Biochemist: The target is a Nudix hydrolase domain-containing protein from Campylobacterales, possibly just one domain of it.

Target sequence: MASLVKAYGIVPYYVKGDDIKILLCKSVASKDRWGCLKGTKTRNETAYECAKREFFEESSISVDVALFEEYFEQLNDDKDVGVWLVNFKNIENIEKYFINDTLKEQYLSWENSKVKFFSLNNLPKIKKKQQDLINEIKDFLKSKNLHH

Starting nanobody: QVQLVESGGGSVQAGGSLRLSCAASGYTSSITSLGWFRQAPGKEREGVAALNIRKGRTYYADSVKGRFTVSLDNAKNTVYLQMNSLKPEDTALYYCAARDIVLDPNGKPVIETYWGQGTQVTVSA

Co-folded model of the target and the binder:
Amino acid sequence: MASLVKAYGIVPYYVKGDDIKILLCKSVASKDRWGCLKGTKTRNETAYECAKREFFEESSISVDVALFEEYFEQLNDDKDVGVWLVNFKNIENIEKYFINDTLKEQYLSWENSKVKFFSLNNLPKIKKKQQDLINEIKDFLKSKNLHH
Amino acid sequence: QVQLVESGGGSVQAGGSLRLSCAASGYTSSITSLGWFRQAPGKEREGVAALNIRKGRTYYADSVKGRFTVSLDNAKNTVYLQMNSLKPEDTALYYCAARDIVLDPNGKPVIETYWGQGTQVTVSA
């Protein structure tokens, strides 16, 4: 029986006009690649609880699991990554956490150097083990046409 | 609440070493990270080194990598910053900080940051 490391997280998005933006982080250890806010699941929690906990620890934002939407994953040799989309349009007072689409420093976990929303049309360099995952999310959000 | 007390600051010539200590007391079981920040006169406070306790990971600013080491003594609830090969640019007021999960008055979890009073490090040419 193979032991597999699993990490879970949340990818927040919002729509502004014709633009769709997703929230990504750049860790202190990474020089130029961005990824999802996520972390390794512990034995005593569900995947949903892990995603919520990791997102809270990294952003200071608590997201009700009831707001989790579509699930996406990328299977890798050493660690699988799974994330849920969350529409931040429906979260009251979310703007207090951000300035210019960037998480304010006071809410930022010290393992990350920056947490920021990016337009799907101008995504940064993505960590290789999450590139396919982010591509699927981009295609899904664009095809869903969430704004009418 | 968490109280943080720094010690070990002082004056040293360039190339020297210092070890800073930060003793954490109070309700420490919910602390998620401990870290060191510094602020030179006229500059913004910047992160120097941090330890995520739950994950067991350490993080360093590029300007101090290879020279500074953060560590934790769980038995003493004390985080250390070993500073080697010190440069005049390292002169600053050094703060210990902790990220802690606390309950607001409504019983909901929030993350709070607690700061020490700081300890001065002065590196002469």
């Amino acid at each position: 029986m193979a032991s597999l490391v699993k990490a879970y997280g949340i990818v927040p998005y919002y729509v502004k006009g014709d633009d769709i933006k997703i929230l990504l982080c750049k860790s202190v250890a990474s020089k130029d690649r961005w990824g999802c806010l996520k972390g390794t699941k512990t034995r005593n929690e569900t995947a949903y609880e892990c995603a919520k906990r990791e997102f809270f620890e990294e952003s200071s934002i608590s997201v009700d699991v009831a707001l989790f939407e579509e699930y996406f994953e990328q299977l890798n040799d050493d660690k699988d990554v799974g994330v849920w989309l969350v529409n931040f349009k429906n979260i009251e007072n979310i703007e207090k956490y951000f300035i210019n689409d960037t998480l304010k420093e006071q809410y930022l976990s010290w393992e990350n150097s920056k947490v920021k929303f990016f337009s799907l049309n101008n995504l940064p360099k993505i960590k290789k083990k999450q590139q396919d995952l982010i591509n699927e999310i981009k295609d899904f959000l664009k095809s869903k046409n969430l704004h009418h | 609440q968490v109280q943080l007390v720094e010690s070990g600051g002082g004056s040293v010539q360039a190339g020297g070493s210092l070890r800073l200590s930060c003793a954490a007391s109070g309700y420490t079981s919910s602390i998620t990270s401990l870290g060191w920040f510094r602020q030179a006169p006229g500059k913004e406070r910047e992160g120097v080194a941090a330890l995520n306790i739950r994950k067991g990971r350490t993080y360093y600013a590029d300007s101090v990598k290879g020279r500074f080491t953060v560590s934790l003594d769980n038995a003493k609830n004390t985080v250390y910053l070993q500073m080697n090969s010190l440069k005049p640019e390292d002169t600053a007021l050094y703060y210990c900080a902790a990220r802690d999960i606390v309950l607001d008055p409504n019983g909901k979890p929030v993350i709070e940051t607690y700061w020490g009073q700081g300890t001065q490090v002065t590196v002469s040419a």

Where is the site?

Structural biologist: It spans the target's helical stretch from R53 to E58 and loop residues including V28, W110 and E111. Numbering runs sequentially along each chain, not by an antibody scheme. All structures and effects on binding here are computed predictions, not measurements.

Biochemist: Swaps are always in the nanobody, and the parent is the best design so far. What about A50→D + I101→F? A50 in CDR2 rests on target W110, and I101 in CDR3 on target F56.

Structural biologist: The modelled interface deteriorates sharply, leaving no reliable pose. A carboxylate against tryptophan may be costly, as may the bulkier phenylalanine.

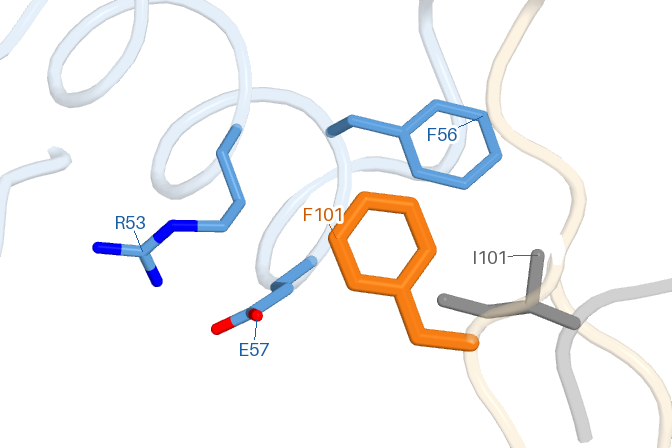
I101→F beside target R53, F56 and E57, with the old side chain gray, the new one orange and target residues blue. Dashes in these pictures mark polar contacts in a single prediction; the description keeps to bonds found in a majority of the models.

Biochemist: Next is K55→E + R99→S. K55 in CDR2 forms salt bridges with target E54, E58 and E111. R99 in CDR3 hydrogen-bonds to the target's E57 backbone and lies against its S109 and W110.

Structural biologist: Predicted affinity decreases steeply, and the nanobody cannot be placed confidently. Glutamate probably repels the acidic cluster, while serine lacks arginine's reach.

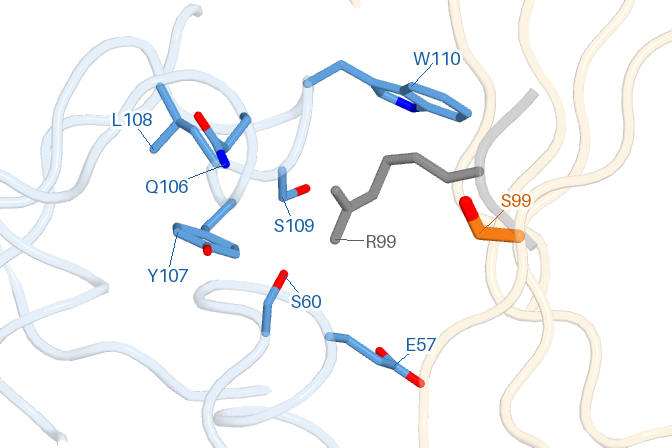
R99→S near target E57, S109 and W110.

Biochemist: And L34→G + G35→R, where both original CDR1 residues just graze target W110?

Structural biologist: This is a far poorer predicted binder, without a dependable pose. Losing leucine may loosen the nanobody's core, and arginine may not fit.

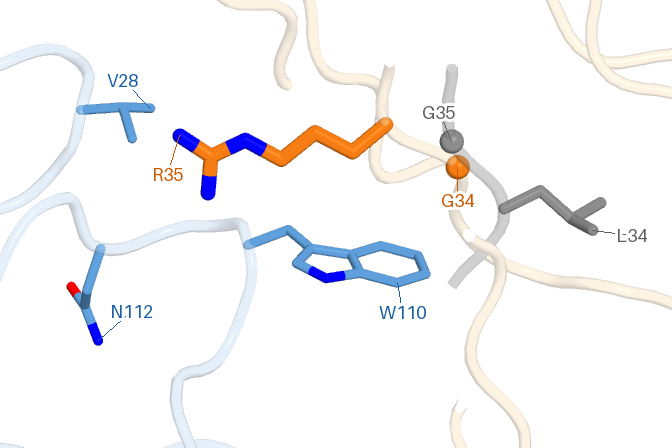
L34→G + G35→R near target V28, W110 and N112.

Biochemist: How about Y59→K + I111→L? Y59 in CDR2 contacts target V28 and E111; I111 in CDR3 contacts target F56 and E57.

Structural biologist: The pair is predicted to destabilize the complex severely, and no convincing arrangement emerges. The tyrosine ring or isoleucine's particular branching could be missed.

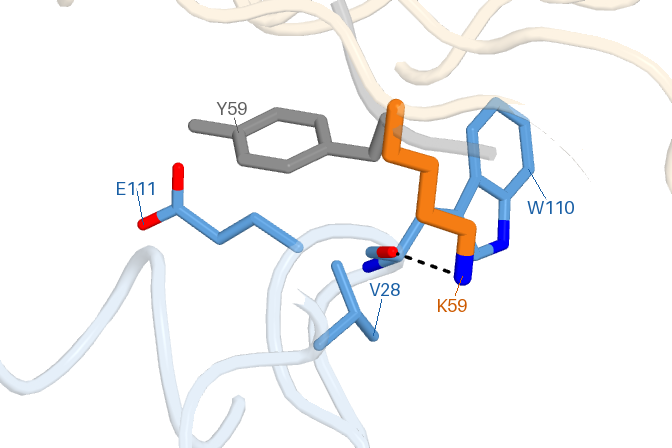
Y59→K near target V28, W110 and E111.

Biochemist: Take A50→L + P109→S. A50 sits against target W110, while P109 in CDR3 brushes target F56.

Structural biologist: It is expected to be a weaker binder. Both new residues keep those contacts, so the cause is unclear, though leucine may crowd the tryptophan.

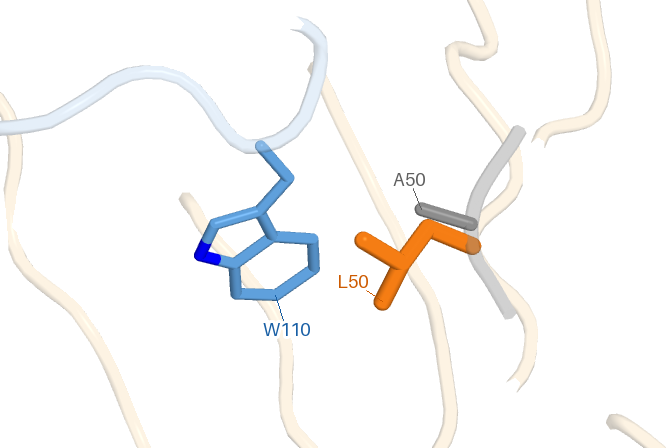
A50→L beside target W110.

Biochemist: What happens with A98→V + I101→L in CDR3? A98 grazes target W110, and I101 leans on target F56.

Structural biologist: Predicted affinity decreases. Both contacts persist, and nanobody R45 even gains a salt bridge to target E105, so the contacts don't explain the decline.

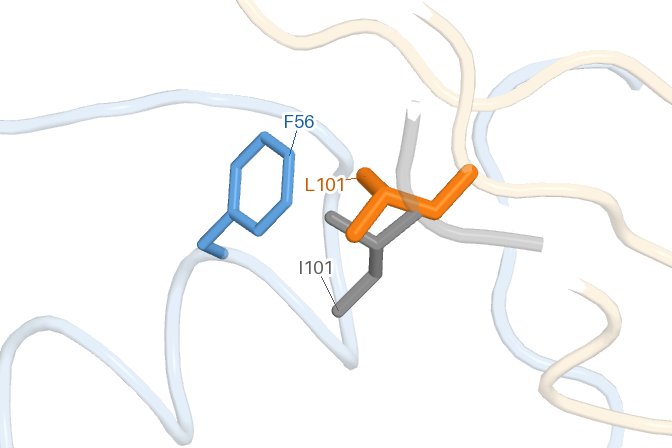
I101→L beside target F56.

Biochemist: Neither S29 in CDR1 nor P105 in CDR3 touches the target consistently. What does S29→G + P105→S do?

Structural biologist: The modelled interface is essentially unchanged, and the parent stays. The replacements make no lasting contact either, which probably explains the tolerance.

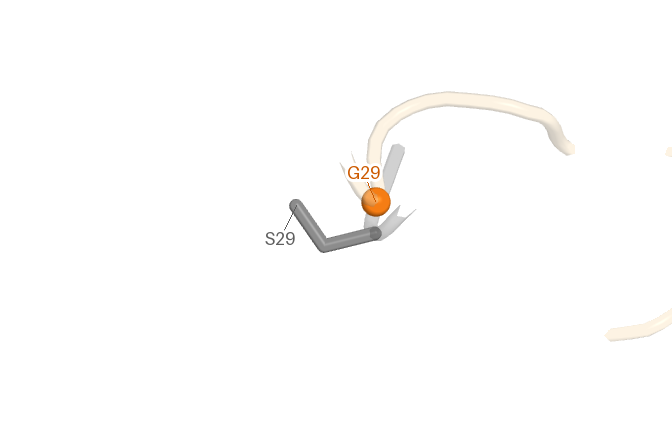
S29→G, with no target residue close enough to draw.

Biochemist: Then G35→S + I111→L, with G35 skimming target W110 and I111 against target F56 and E57?

Structural biologist: It is expected to be a much weaker binder, with no trustworthy pose. Both trials containing I111→L lose the pose, which casts suspicion on that swap without isolating it.

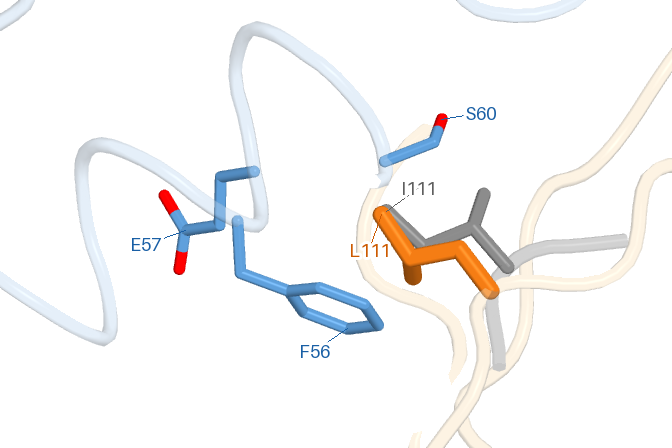
I111→L near target F56, E57 and S60.

Biochemist: Consider L34→I + N52→Y. L34 hardly reaches target W110; N52 in CDR2 hydrogen-bonds to target E111.

Structural biologist: The modelled interface deteriorates greatly, and placement becomes uncertain. Tyrosine may be too large here, or isoleucine may disturb the nanobody's own packing.

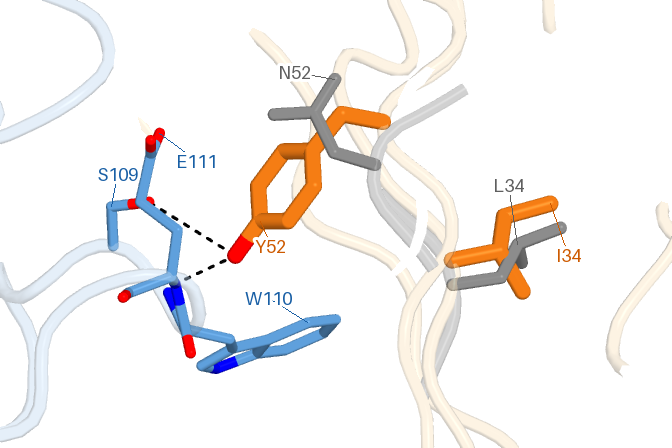
L34→I + N52→Y near target S109, W110 and E111.

Biochemist: And L34→F + G35→A, again at the edge of target W110?

Structural biologist: Predicted affinity holds about steady, so neither swap is kept. A35 now packs against target W110, F34 still only grazes it, and nanobody R99 adds a hydrogen bond to the target's L108 backbone. A methyl group apparently fits, but extra contacts need not mean a gain.

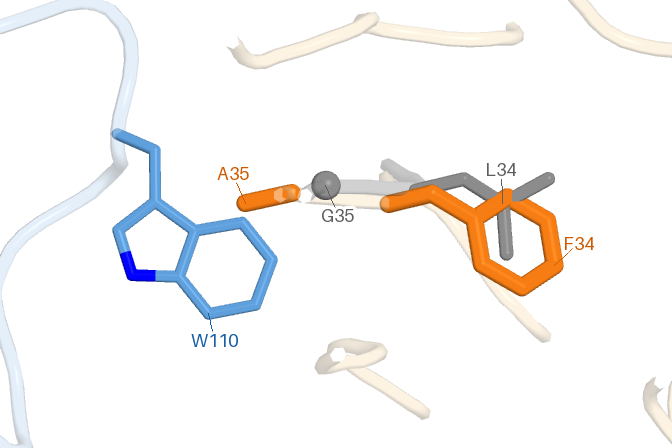
L34→F + G35→A beside target W110.

Biochemist: What of R99→T + V110→T? R99 bridges the target's E57 backbone and its S109 and W110, while nanobody V110 in CDR3 lightly touches target F56.

Structural biologist: These swaps are predicted to destabilize the complex heavily, with no settled pose. Threonine, like serine, is probably too short to span that gap, though the second swap may contribute.

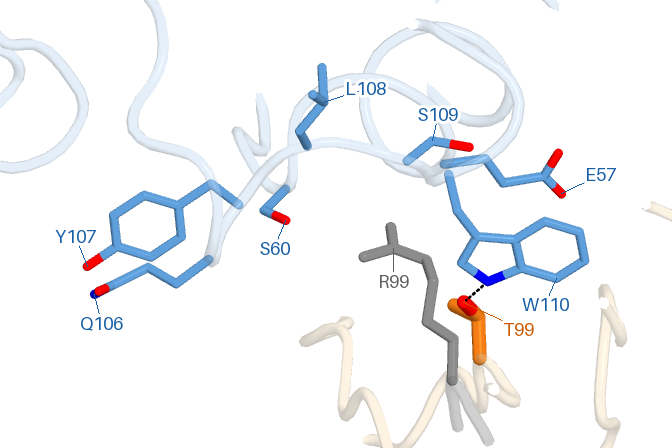
R99→T near target E57, S109 and W110.

Biochemist: Now N52→I + T113→I. N52 has its hydrogen bond to target E111, and T113 in CDR3 just reaches target W110.

Structural biologist: The modelled interface improves greatly, and this becomes the parent. I52 packs against target E111, and I113 against target Q106 and W110. Added nonpolar packing plausibly outweighs the lost hydrogen bond, though neither swap can be credited alone.

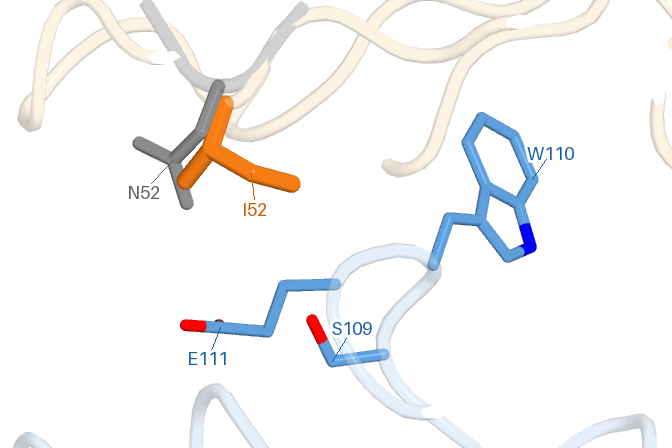
N52→I near target S109, W110 and E111.

Biochemist: From that parent, what about A50→G + Y59→L? A50 touches target W110, and Y59 now covers target V28, A29 and E111.

Structural biologist: The result is a poorer predicted binder. G50 loses steady contact, L59 shifts to target W110 and E111, and nanobody I113 leaves the tryptophan. A new salt bridge from nanobody R57 to target E111 apparently cannot offset the lost packing.

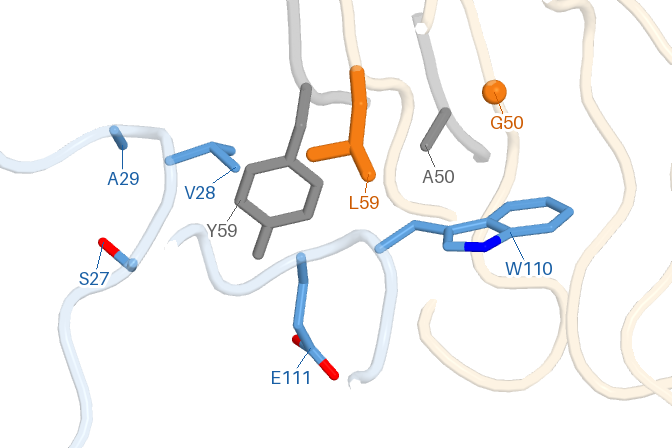
A50→G + Y59→L near target V28, A29, W110 and E111.

Biochemist: How does L34→V + K55→V fare? L34 grazes target W110; K55 pairs with target E54, E58 and E111.

Structural biologist: Predicted affinity decreases. V34 still grazes, but V55 has no stable partner. Nanobody S33 also loses target W110, and I113 loses target Q106. The missing salt bridges are a likely cause, consistent with the K55→E trial.

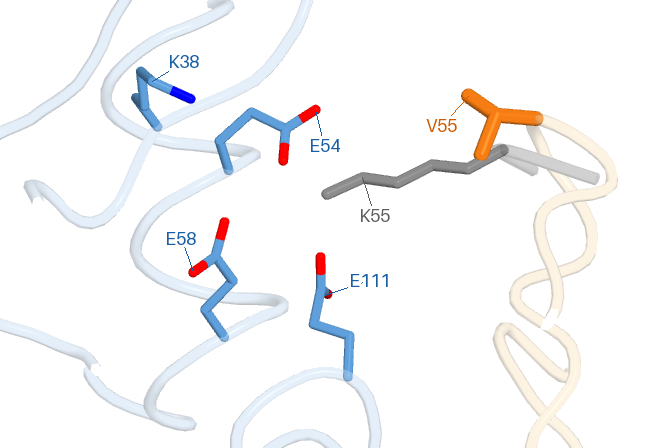
K55→V near target K38, E54, E58 and E111.

Biochemist: And T32→L + P109→E? T32 in CDR1 has no regular target contact, while P109 packs on target F56 in this parent.

Structural biologist: This is expected to be a stronger binder and becomes the new parent. L32 reaches target E57 and E109 keeps the contact with target F56, although nanobody R99 loses a hydrogen bond to the target's Y107 backbone. Leucine's extra packing may help, but the swaps aren't separated.

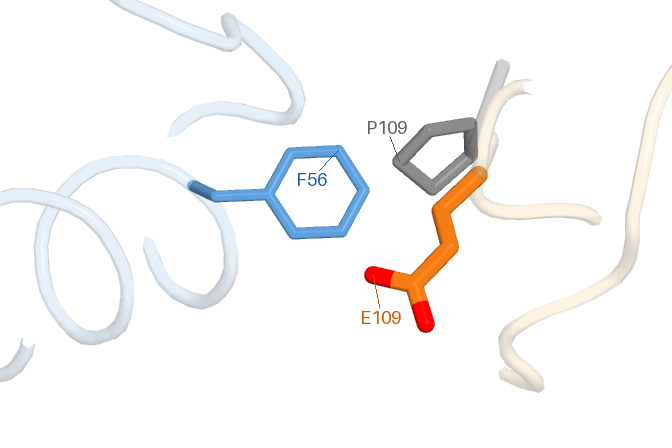
P109→E beside target F56.

Biochemist: What about L32→R + S33→Y in CDR1? L32 lies against target E57, and S33 against target W110.

Structural biologist: Predicted affinity decreases sharply. Yet R32 adds a salt bridge to target E57, and Y33 hydrogen-bonds to target S109 and E111 while still touching W110. Nanobody I113 loses that tryptophan, so the larger residues may disrupt the fit around it.

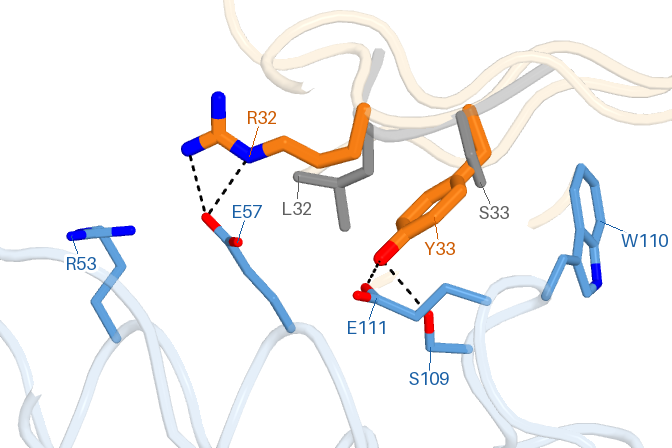
L32→R + S33→Y near target E57, S109, W110 and E111.

Biochemist: Then Y59→R + R99→K? Y59 covers target V28, A29 and E111. R99 hydrogen-bonds to the target's S60 and E57 backbone, and packs on its S109 and W110.

Structural biologist: That is a much poorer predicted binder. R59 retains only target V28. K99 still touches target W110 but trades its hydrogen bonds for one to the target's L108 backbone, and nanobody K55 gains packing on target E111. Positive charge seemingly cannot substitute for tyrosine's ring or arginine's branched hydrogen-bonding group.

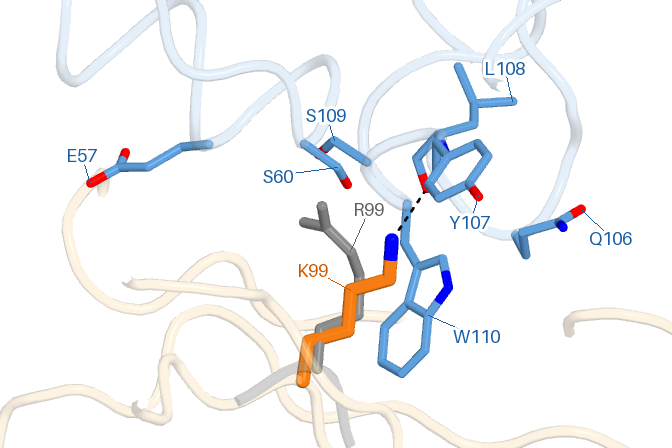
R99→K near target E57, S60, L108, S109 and W110.

Biochemist: Which design is best overall?

Structural biologist: The one carrying T32→L + N52→I + P109→E + T113→I. It is expected to be a far stronger binder than the start, and its interface is predicted with confidence.

Final nanobody: QVQLVESGGGSVQAGGSLRLSCAASGYTSSILSLGWFRQAPGKEREGVAALIIRKGRTYYADSVKGRFTVSLDNAKNTVYLQMNSLKPEDTALYYCAARDIVLDPNGKEVIEIYWGQGTQVTVSA

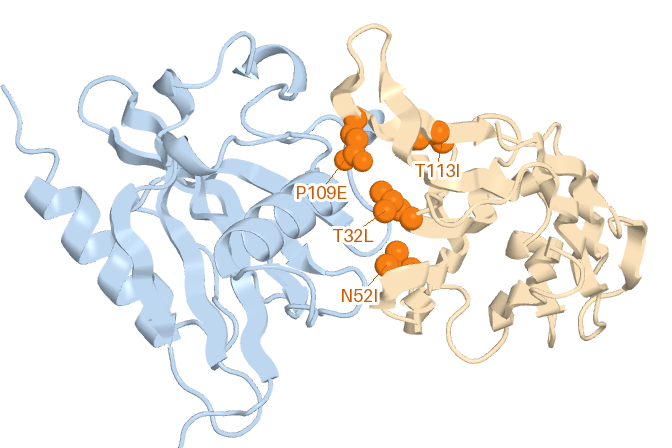
The whole final complex, with the target pale blue, the nanobody pale orange and side chains that differ from the start as orange spheres.

Biochemist: So what does this target want?

Structural biologist: The predictions favor a close, largely nonpolar fit around target W110, with small nanobody residues S33, A50 and A97 alongside framework F37 and I113. Target F56 is covered by nanobody I101, I111 and E109. They also favor aliphatic residues at nanobody positions 32 and 52, against target E57 and E111, and tyrosine at 59 over target V28 and A29.

For polar contacts, they favor keeping nanobody K55 in the target's E54, E58 and E111 cluster, and R99 reaching the target's S60 and E57 backbone. Nanobody R54 also forms a salt bridge with target E57, but is never varied.

Because the swaps come in pairs, the cautions are inferences. The predictions argue against removing the positive charge at nanobody position 55, replacing A50, Y59 or R99, adding bulk at 33 or 35, and treating leucine as interchangeable with isoleucine at 101 or 111.